# Fitting a minibinder to a Marispirochaeta protein

The binder covers an exposed β-strand edge, the sheet face beside it and the loops at either end. This surface belongs to a putative ATP-dependent zinc protease domain-containing protein from Marispirochaeta.

Target sequence: MNEAKRAGWKEYVSLPELGLHRIVAKLDTGARSAALHASDILVYDSPGGPRVAFTVFPHRGLSGSGTRCTAPLVDRREVTNSGGAVQVRYIISTLLVLGSEAWTAEISLTDRTRMRYPMLLGRATLGDRFLVDPGRSYLMKRRKGKTQ

Starting binder, 94 residues: QKEELSALDKLTDAIFKKFGENDKDFLKKLKKEKKLSEKQKKKLASLLKEIAKEEGVKVKGVKPSKKNGNITIPLILEAKKSGKKFKVNITIPN

Co-folded model of the target and the binder:
């Protein structure tokens, strides 16, 4: 029975509408939704509705230029952090590519310098598309590196 | 509408660069204030008009304020080729 693809607990993903390619995402079934580390958030009206502009550092290095992105703003939510403070999170909708799967996902933007990886994919985002292997990484990438 | 979207993209990108490079401490200070002083409003409006001029974008009615902890900047953007005017609100969240 082979209805879902096997993925490692971390994988490369792409967000092509944002111009982001081969960024590392943690596949975290303990989380519900997806999160993308982003900074310098700016929200603005546009003819097609509200939009958000933000900066992503695809390779969580110290310095260097990030990628400036824009996307439709589909929601905003209040969340309570571990210190009890309420923060507003902005939700975008964009195409997400992981291995052979591509789908439109809702992704929250978070400015957390302590995120180890640029992106996190929760169970609502993963859906029934994948089985997550906690002992393996980058399984969806193996085909590219195999000599076979 | 293509021209209006391009002008808006230029303006928002230039705002990010300006405040990320030359005026990051000014923006940081504005974010800490409960409301903006008239001097701060004038400086922010002047910076935005300067940015717009450098990007070849016409803006009018730039009236910065602070609402619910966010810096809000309503303005009127004028498309250079068509002359069409478009109301825009830019929000810099805290």
């Amino acid at each position: 029975m082979n209805e879902a693809k096997r993925a490692g607990w971390k994988e490369y993903v792409s967000l092509p509408e944002l111009g982001l390619h081969r960024i590392v995402a943690k596949l975290d079934t303990g989380a519900r939704s997806a999160a993308l580390h982003a900074s310098d958030i700016l929200v603005y009206d546009s003819p097609g509705g509200p939009r958000v502009a933000f900066t992503v550092f695809p390779h969580r290095g110290l310095s260097g230029s990030g990628t400036r992105c824009t996307a439709p703003l589909v929601d905003r939510r209040e969340v309570t952090n571990s210190g009890g403070a309420v923060q507003v999170r902005y939700i975008i909708s964009t195409l997400l590519v992981l291995g052979s799967e591509a789908w439109t996902a809702e992704i929250s933007l978070t400015d957390r310098t302590r995120m180890r990886y640029p992106m996190l994919l929760g169970r609502a985002t993963l859906g029934d598309r994948f089985l997550v292997d906690p002992g393996r990484s980058y399984l969806m990438k193996r085909r590219k590196g195999k000599t076979q | 509408q293509k021209e209006e979207l391009s002008a808006l993209d230029k303006l928002t990108d230039a705002i990010f660069k300006k405040f990320g490079e030359n005026d990051k401490d000014f923006l940081k200070k504005l974010k800490k204030e409960k409301k903006l002083s008239e001097k701060q409003k004038k400086k922010l409006a002047s910076l935005l008009k300067e940015i717009a001029k450098e990007e070849g974008v016409k803006v009018k009615g730039v009236k910065p304020s602070k609402k619910n902890g966010n810096i809000t900047i309503p303005l009127i953007l004028e498309a250079k080729k068509s002359g069409k005017k478009f109301k825009v609100n830019i929000t810099i969240p805290n």

The binder's third strand pairs with the target's edge through backbone hydrogen bonds, Asn89 to target Asp45 and Thr91 to target Val43. Just beyond, binder Pro93 rests against target Ile41 and Tyr90. The binder's first helix lays Leu8, Thr12 and Ile15 across target Leu42, Tyr44 and Ser46, while its Phe16 meets target Asp40 and Arg68.

All structures and outcomes here come from computational prediction, not from an assay.

## Round 1: Thr12→Val + Phe16→Tyr

Problem: Is any binding benefit predicted from Thr12→Val + Phe16→Tyr?

Solution: Yes, a large predicted benefit over the start. Both helix positions keep their target partners: Leu42 and Tyr44 for Val12, Asp40 and Arg68 for Tyr16. Valine replaces a hydroxyl with a methyl on a nonpolar patch, while tyrosine adds a hydroxyl near charged groups. Either match could explain the gain, and both substitutions carry forward.

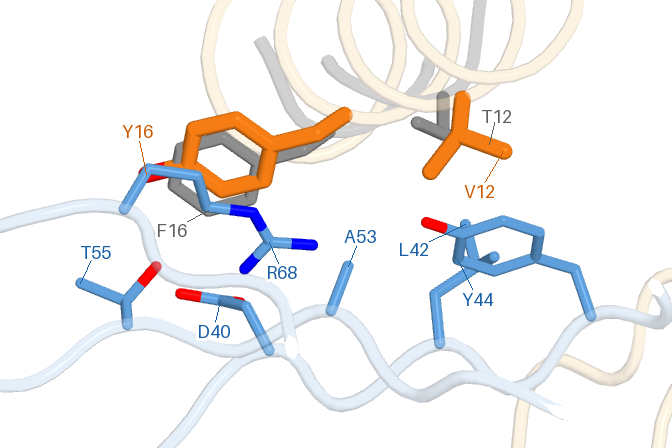
Phe16→Tyr and Thr12→Val, old side chains gray and new ones orange, with target residues including Asp40, Leu42, Tyr44 and Arg68 in blue. Throughout, dashed lines are the polar contacts of just the one model drawn; the text counts only contacts that most of the models share.

## Round 2: Val12→Ala + Thr91→Ile

Problem: Is Val12→Ala + Thr91→Ile expected to be affinity-enhancing, affinity-reducing or affinity-neutral?

Solution: Affinity-reducing, by prediction, against the best design so far. Binder Ala12 still reaches target Tyr44 but loses Leu42, while Ile91 keeps the strand's backbone bond to target Val43. The lost packing is a plausible cause, though it is not isolated. Neither substitution is kept.

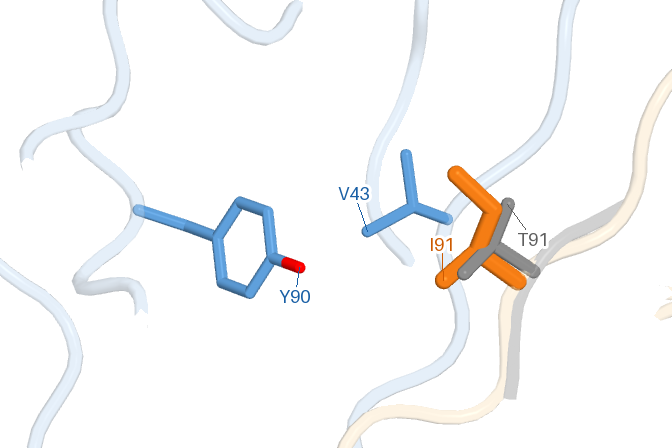
Thr91→Ile beside target Val43 and Tyr90.

## Round 3: Val12→Tyr + Thr91→Tyr

Problem: Predict the direction in which Val12→Tyr + Thr91→Tyr shifts affinity.

Solution: Downward; predicted affinity drops sharply, and the pair is discarded. The variant cannot be placed reliably, so its contacts are unknown. Tyrosine may be too bulky for the space binder Val12 fills against target Leu42 and Tyr44, though the new ring on the pairing strand could also interfere.

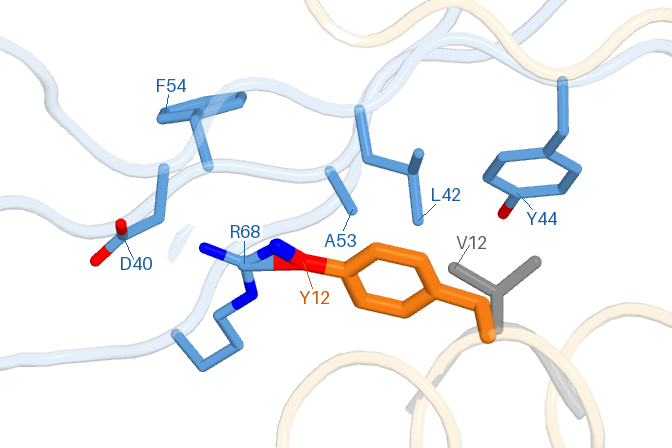
Val12→Tyr with target Leu42, Tyr44, Ala53 and their neighbours.

## Round 4: Glu4→Asp + Leu5→Phe + Leu8→Arg + Val12→Ala

Problem: Does the variant with these helix substitutions gain or lose predicted affinity?

Solution: It loses a great deal of predicted affinity and is set aside. No trustworthy bound arrangement emerges. Binder Glu4 and Leu5 only graze the target loop around Pro47, but Leu8 and Val12 both cover target Tyr44. Charging one and shortening the other plausibly spoils that nonpolar cover.

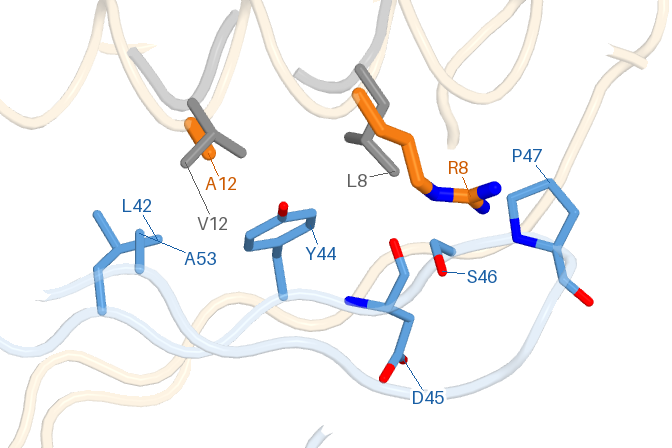
Leu8→Arg and Val12→Ala near target Leu42, Tyr44 and Ser46.

## Round 5: Val12→Ala + Tyr16→Phe + Asn22→Ser + Thr72→His

Problem: How do these substitutions affect modelled binding strength?

Solution: Modelled binding strength decreases greatly, and none is kept. The binder's placement becomes uncertain. Its Asn22 and Thr72 have no lasting target contact to lose, so suspicion falls on the smaller side chain over target Leu42 and the missing hydroxyl near target Asp40 and Arg68.

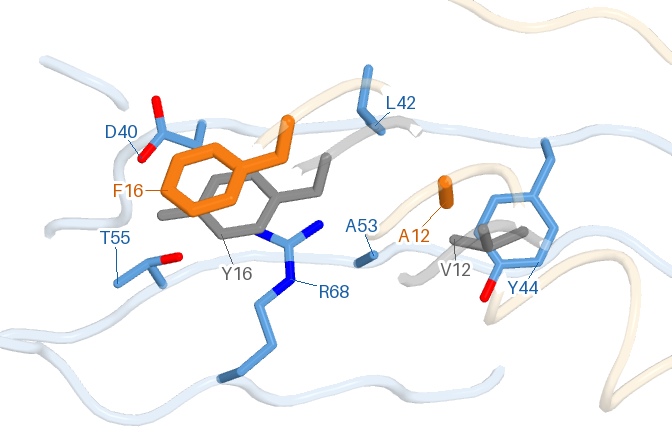
Tyr16→Phe and Val12→Ala with target Asp40, Leu42, Tyr44 and Arg68.

## Round 6: Glu4→Asp + Val88→Ile + Ile92→Val + Pro93→Phe

Problem: Is any binding benefit expected from this combination?

Solution: None; it is a large predicted liability and is dropped. Beforehand, binder Ile92 leans on target Leu42, and Pro93 on target Ile41 and Tyr90, while binder Glu4 and Val88 make only glancing contact. Phenylalanine might crowd the strand's end, but without a dependable complex the cause stays open.

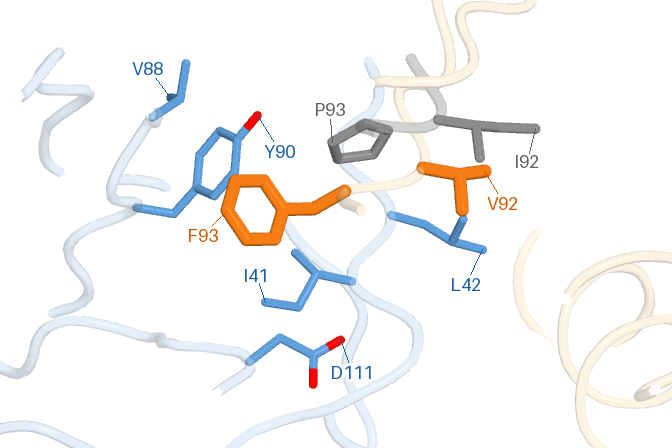
Pro93→Phe and Ile92→Val near target Ile41, Leu42 and Tyr90.

## Round 7: Leu8→Gly + Asp13→Asn

Problem: Categorise the predicted effect of Leu8→Gly + Asp13→Asn on affinity: enhancing, reducing or neutral.

Solution: Strongly reducing, as computed, so the pair is rejected. Binder Leu8 sits against target Tyr44 and Ser46, whereas glycine scarcely reaches Tyr44 and also tends to destabilise helices. Binder position 13 remains marginal. Target Arg51 gains packing from binder Leu5 and a salt bridge from Asp9, apparently too little to compensate.

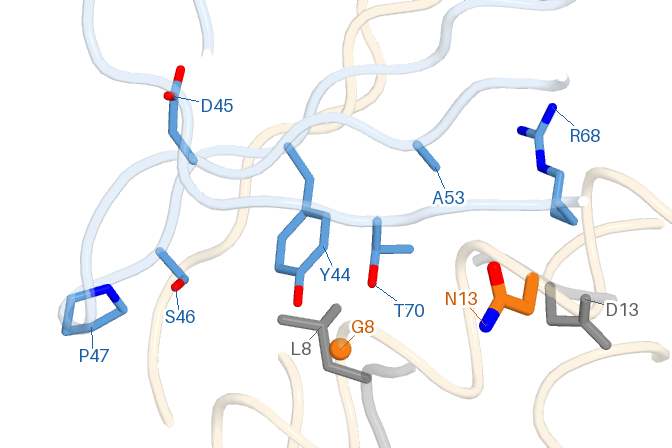
Leu8→Gly and Asp13→Asn with target Tyr44, Ser46, Arg68 and Thr70.

## Round 8: Glu4→Leu

Problem: Which way is Glu4→Leu predicted to shift affinity?

Solution: Upward; predicted affinity rises greatly, and Leu4 joins the best design so far. The contacts do not readily explain this. Glu4, early in the helix, brushes target Pro47, while leucine makes no consistent contact. Elsewhere, binder Phe86 gains packing against target Asp45 and Ser46, and binder Asp9 loses a hydrogen bond to target Tyr44. The benefit may be indirect, perhaps a change in how the binder settles.

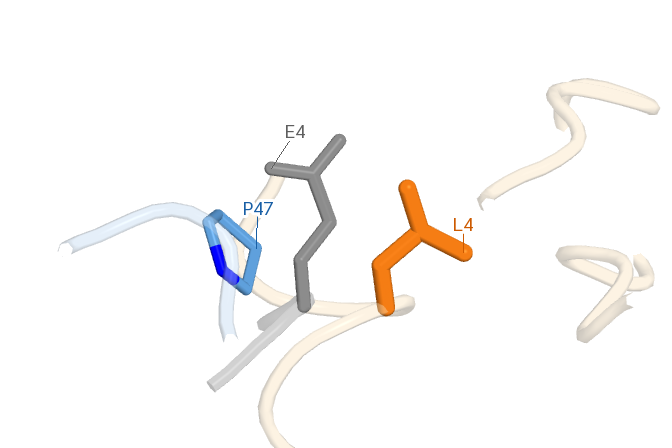
Glu4→Leu near target Pro47.

## Round 9: Leu8→Ile + Asp9→Glu + Lys29→Glu + Pro93→Val

Problem: Does this variant gain or lose computed affinity?

Solution: It gains computed affinity, and all four substitutions carry forward. Where binder Asp9 only skims target Tyr44, the longer Glu9 lies against it, hydrogen-bonds to it and forms a salt bridge with target Arg51. Binder Val93 retains proline's packing and adds a backbone hydrogen bond to target Ile41, plausibly because valine has the amide hydrogen that proline lacks.

Binder Ile8 holds target Tyr44 but releases Ser46, and position 29 stays off the interface. Binder Gln1 replaces Leu5 against target Pro47, binder Asn70 gains a hydrogen bond to target Tyr90, and binder Ile90 loosens from target Leu42. No single substitution can claim the gain.

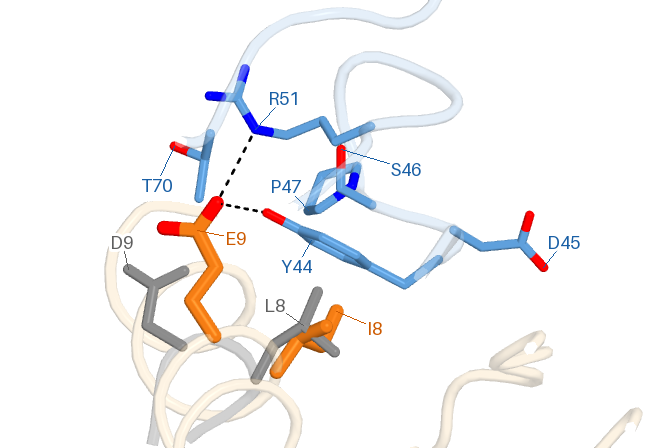
Leu8→Ile and Asp9→Glu with target Tyr44, Ser46 and Arg51.

## Round 10: Ser46→Ala

Problem: Identify the impact of the binder's Ser46→Ala on predicted binding strength.

Solution: Predicted binding strength is essentially unaffected. Neither side chain at this third-helix position engages the target, so the hydroxyl seems to matter little. Serine stays.

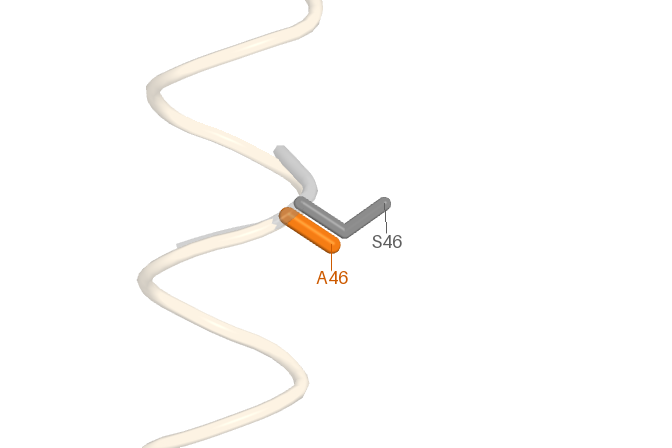
Ser46→Ala on the binder, with no target residue close enough to draw.

## Round 11: Ile8→Val + Val12→Ile + Tyr16→Lys + Asn70→Gln

Problem: Do these substitutions bring any predicted binding benefit?

Solution: None; they are a severe predicted liability and are not kept. Binder Lys16 trades tyrosine's packing against target Asp40 and Arg68 for contact with Leu42 and Ala53 and a hydrogen bond to the Phe54 backbone. It also brings a positive charge close to Arg68, which likely repels it. Binder Ile12 loses target Leu42, although binder Ile92 picks it up. Val8 and Gln70 keep their respective target partners, Tyr44 and Tyr90.

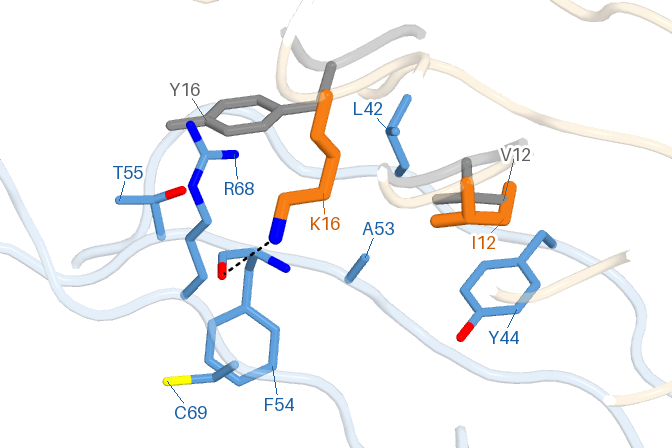
Tyr16→Lys and Val12→Ile near target Leu42, Tyr44, Phe54 and Arg68.

## Round 12: Ile8→Phe + Ile90→Val

Problem: Is Ile8→Phe + Ile90→Val predicted to enhance affinity, reduce it or leave it alone?

Solution: It is predicted to reduce affinity greatly, so both isoleucines stay. Binder Phe8 leaves target Tyr44 for Ser46 and Pro47, and binder Glu9 loses its hydrogen bond to Tyr44. On the binder's strand, position 90 remains in faint contact and Ile92 gains packing against target Leu42. The ring may simply not fit where isoleucine does.

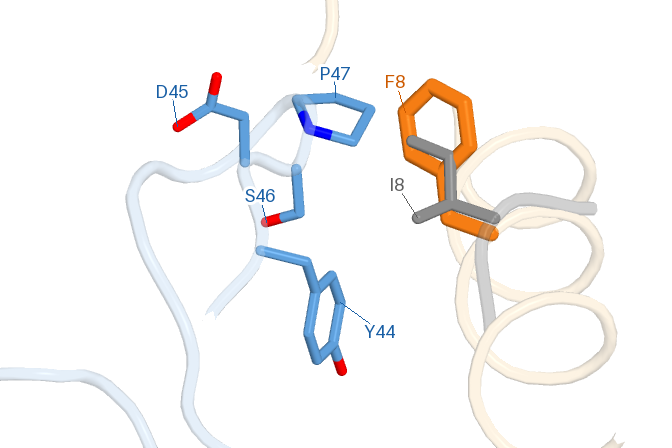
Ile8→Phe beside target Tyr44, Asp45, Ser46 and Pro47.

## Round 13: Gly20→Ala + Lys60→Leu

Problem: Predict which way Gly20→Ala + Lys60→Leu moves affinity.

Solution: Neither way; predicted affinity is about the same, and the pair is not adopted. Binder positions 20, in the first helix, and 60, in a loop, lack lasting target contact before and after. Binder Leu5 regains target Pro47 without evident benefit.

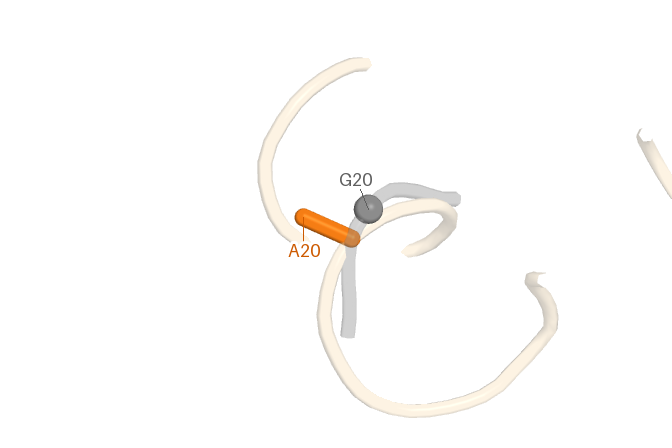
Gly20→Ala, with no target residue within drawing range.

## Round 14: Lys43→Arg

Problem: Does the Lys43→Arg variant gain or lose modelled affinity?

Solution: Neither; modelled affinity hardly changes. One positive side chain replaces another on the binder's third helix, and neither holds on to the target. Lysine is retained.

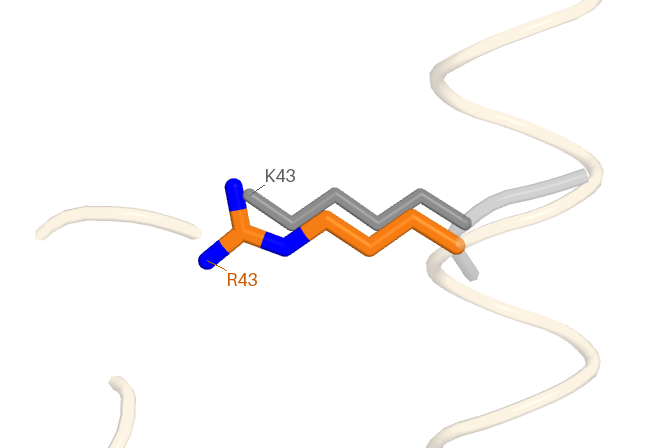
Lys43→Arg, with no target residue near enough to show.

## Round 15: Gln1→Trp + Tyr16→Glu + Ile92→Phe + Val93→Phe

Problem: What does this combination do to expected binding strength?

Solution: Expected binding strength decreases steeply, and the variant is discarded. Its position on the target is unresolved, leaving only the old contacts as clues. Glutamate removes the binder's ring from target Asp40 and Arg68 and may repel Asp40. Large aromatics could also crowd target Pro47 at the binder's start, or target Ile41, Leu42 and Tyr90 near its end.

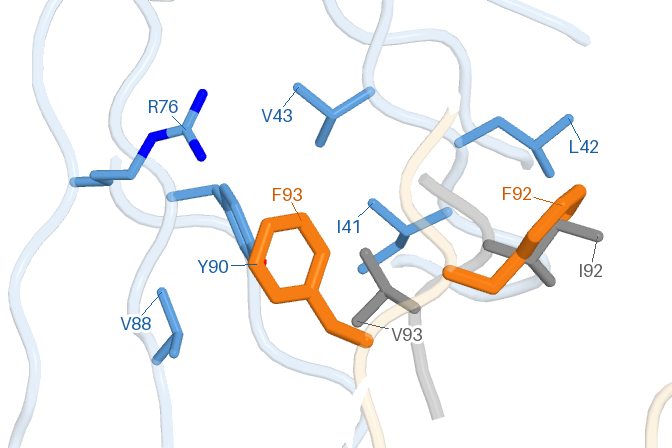
Val93→Phe and Ile92→Phe, laid onto the earlier design's pose, near target Ile41, Leu42 and Tyr90.

## Round 16: Lys10→Gly

Problem: Is any binding benefit predicted from Lys10→Gly?

Solution: No predicted benefit, and no clear harm; lysine stays. Although binder position 10 lies on the contact helix, neither residue there engages the target. This tolerance suggests that the loss seen with Gly8 involves more than glycine's flexibility.

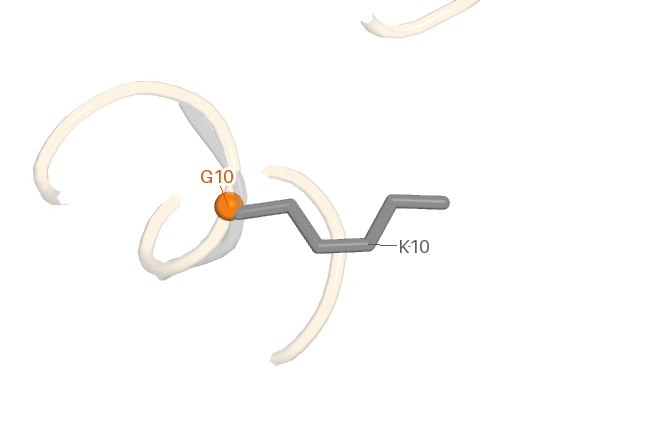
Lys10→Gly, with no target residue close enough to appear.

## Round 17: Ile8→Asn + Glu9→Lys + Ile15→Asn + Val88→Asn

Problem: Categorise this set by predicted affinity: enhancing, reducing or neutral.

Solution: Strongly reducing, by prediction, and nothing is carried forward. Binder Lys9 loses all of glutamate's contacts with target Tyr44 and Arg51, and binder Asn8 leaves Tyr44. Asn15 still meets target Leu42, but with a polar side chain. Binder Asn8 and Asn88 hydrogen-bond to the backbone of target Asp45, while binder Asn89 loses its strand-pairing bond there. The new polar bonds seem a poor exchange for the packing and salt bridge.

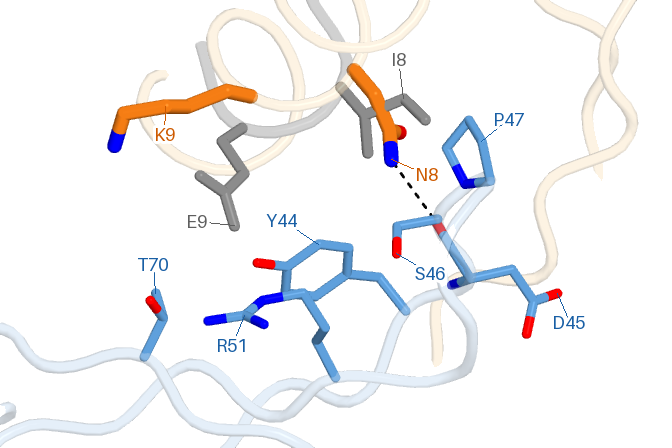
Ile8→Asn and Glu9→Lys with target Tyr44, Asp45 and Arg51.

## The final design

The best design overall comes from round 9 and is predicted to bind far better than the start. It carries Glu4→Leu + Leu8→Ile + Asp9→Glu + Thr12→Val + Phe16→Tyr + Lys29→Glu + Pro93→Val.

Final sequence: QKELLSAIEKLVDAIYKKFGENDKDFLKELKKEKKLSEKQKKKLASLLKEIAKEEGVKVKGVKPSKKNGNITIPLILEAKKSGKKFKVNITIVN

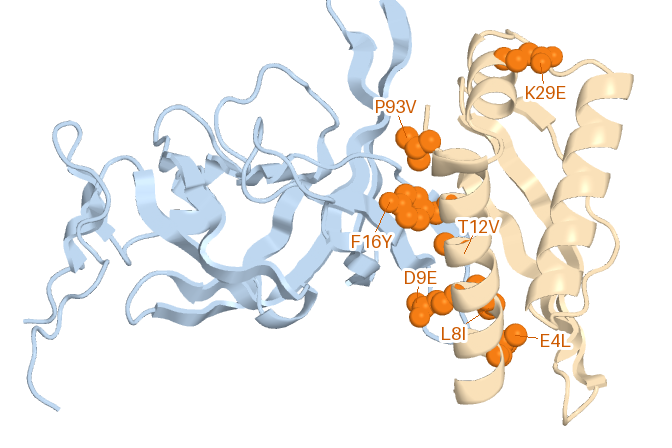
The final complex, target pale blue and binder pale orange, with side chains that differ from the start as orange spheres.

## What this target wants

The predictions favor backbone pairing along the target's edge, with binder positions 89, 91 and 93 bonded to target Asp45, Val43 and Ile41. Valine suits position 93, offering both an amide hydrogen and compact packing against target Tyr90, which also hydrogen-bonds to binder Asn70.

On the binder's helix, they favor aliphatic Ile8, Val12 and Ile15 over target Tyr44 and Leu42, Glu9 reaching target Tyr44 and Arg51, and Tyr16 against target Asp40 and Arg68. Leu4 is the only gain traced to a single substitution, and it appears to act indirectly.

The things to avoid are inferred from combined substitutions: very small, aromatic or strongly polar side chains at binder positions 8 and 12, positive charge at 9, either charge at 16, and bulky rings at 91 to 93. Rounds that alter only positions away from the interface make little predicted difference.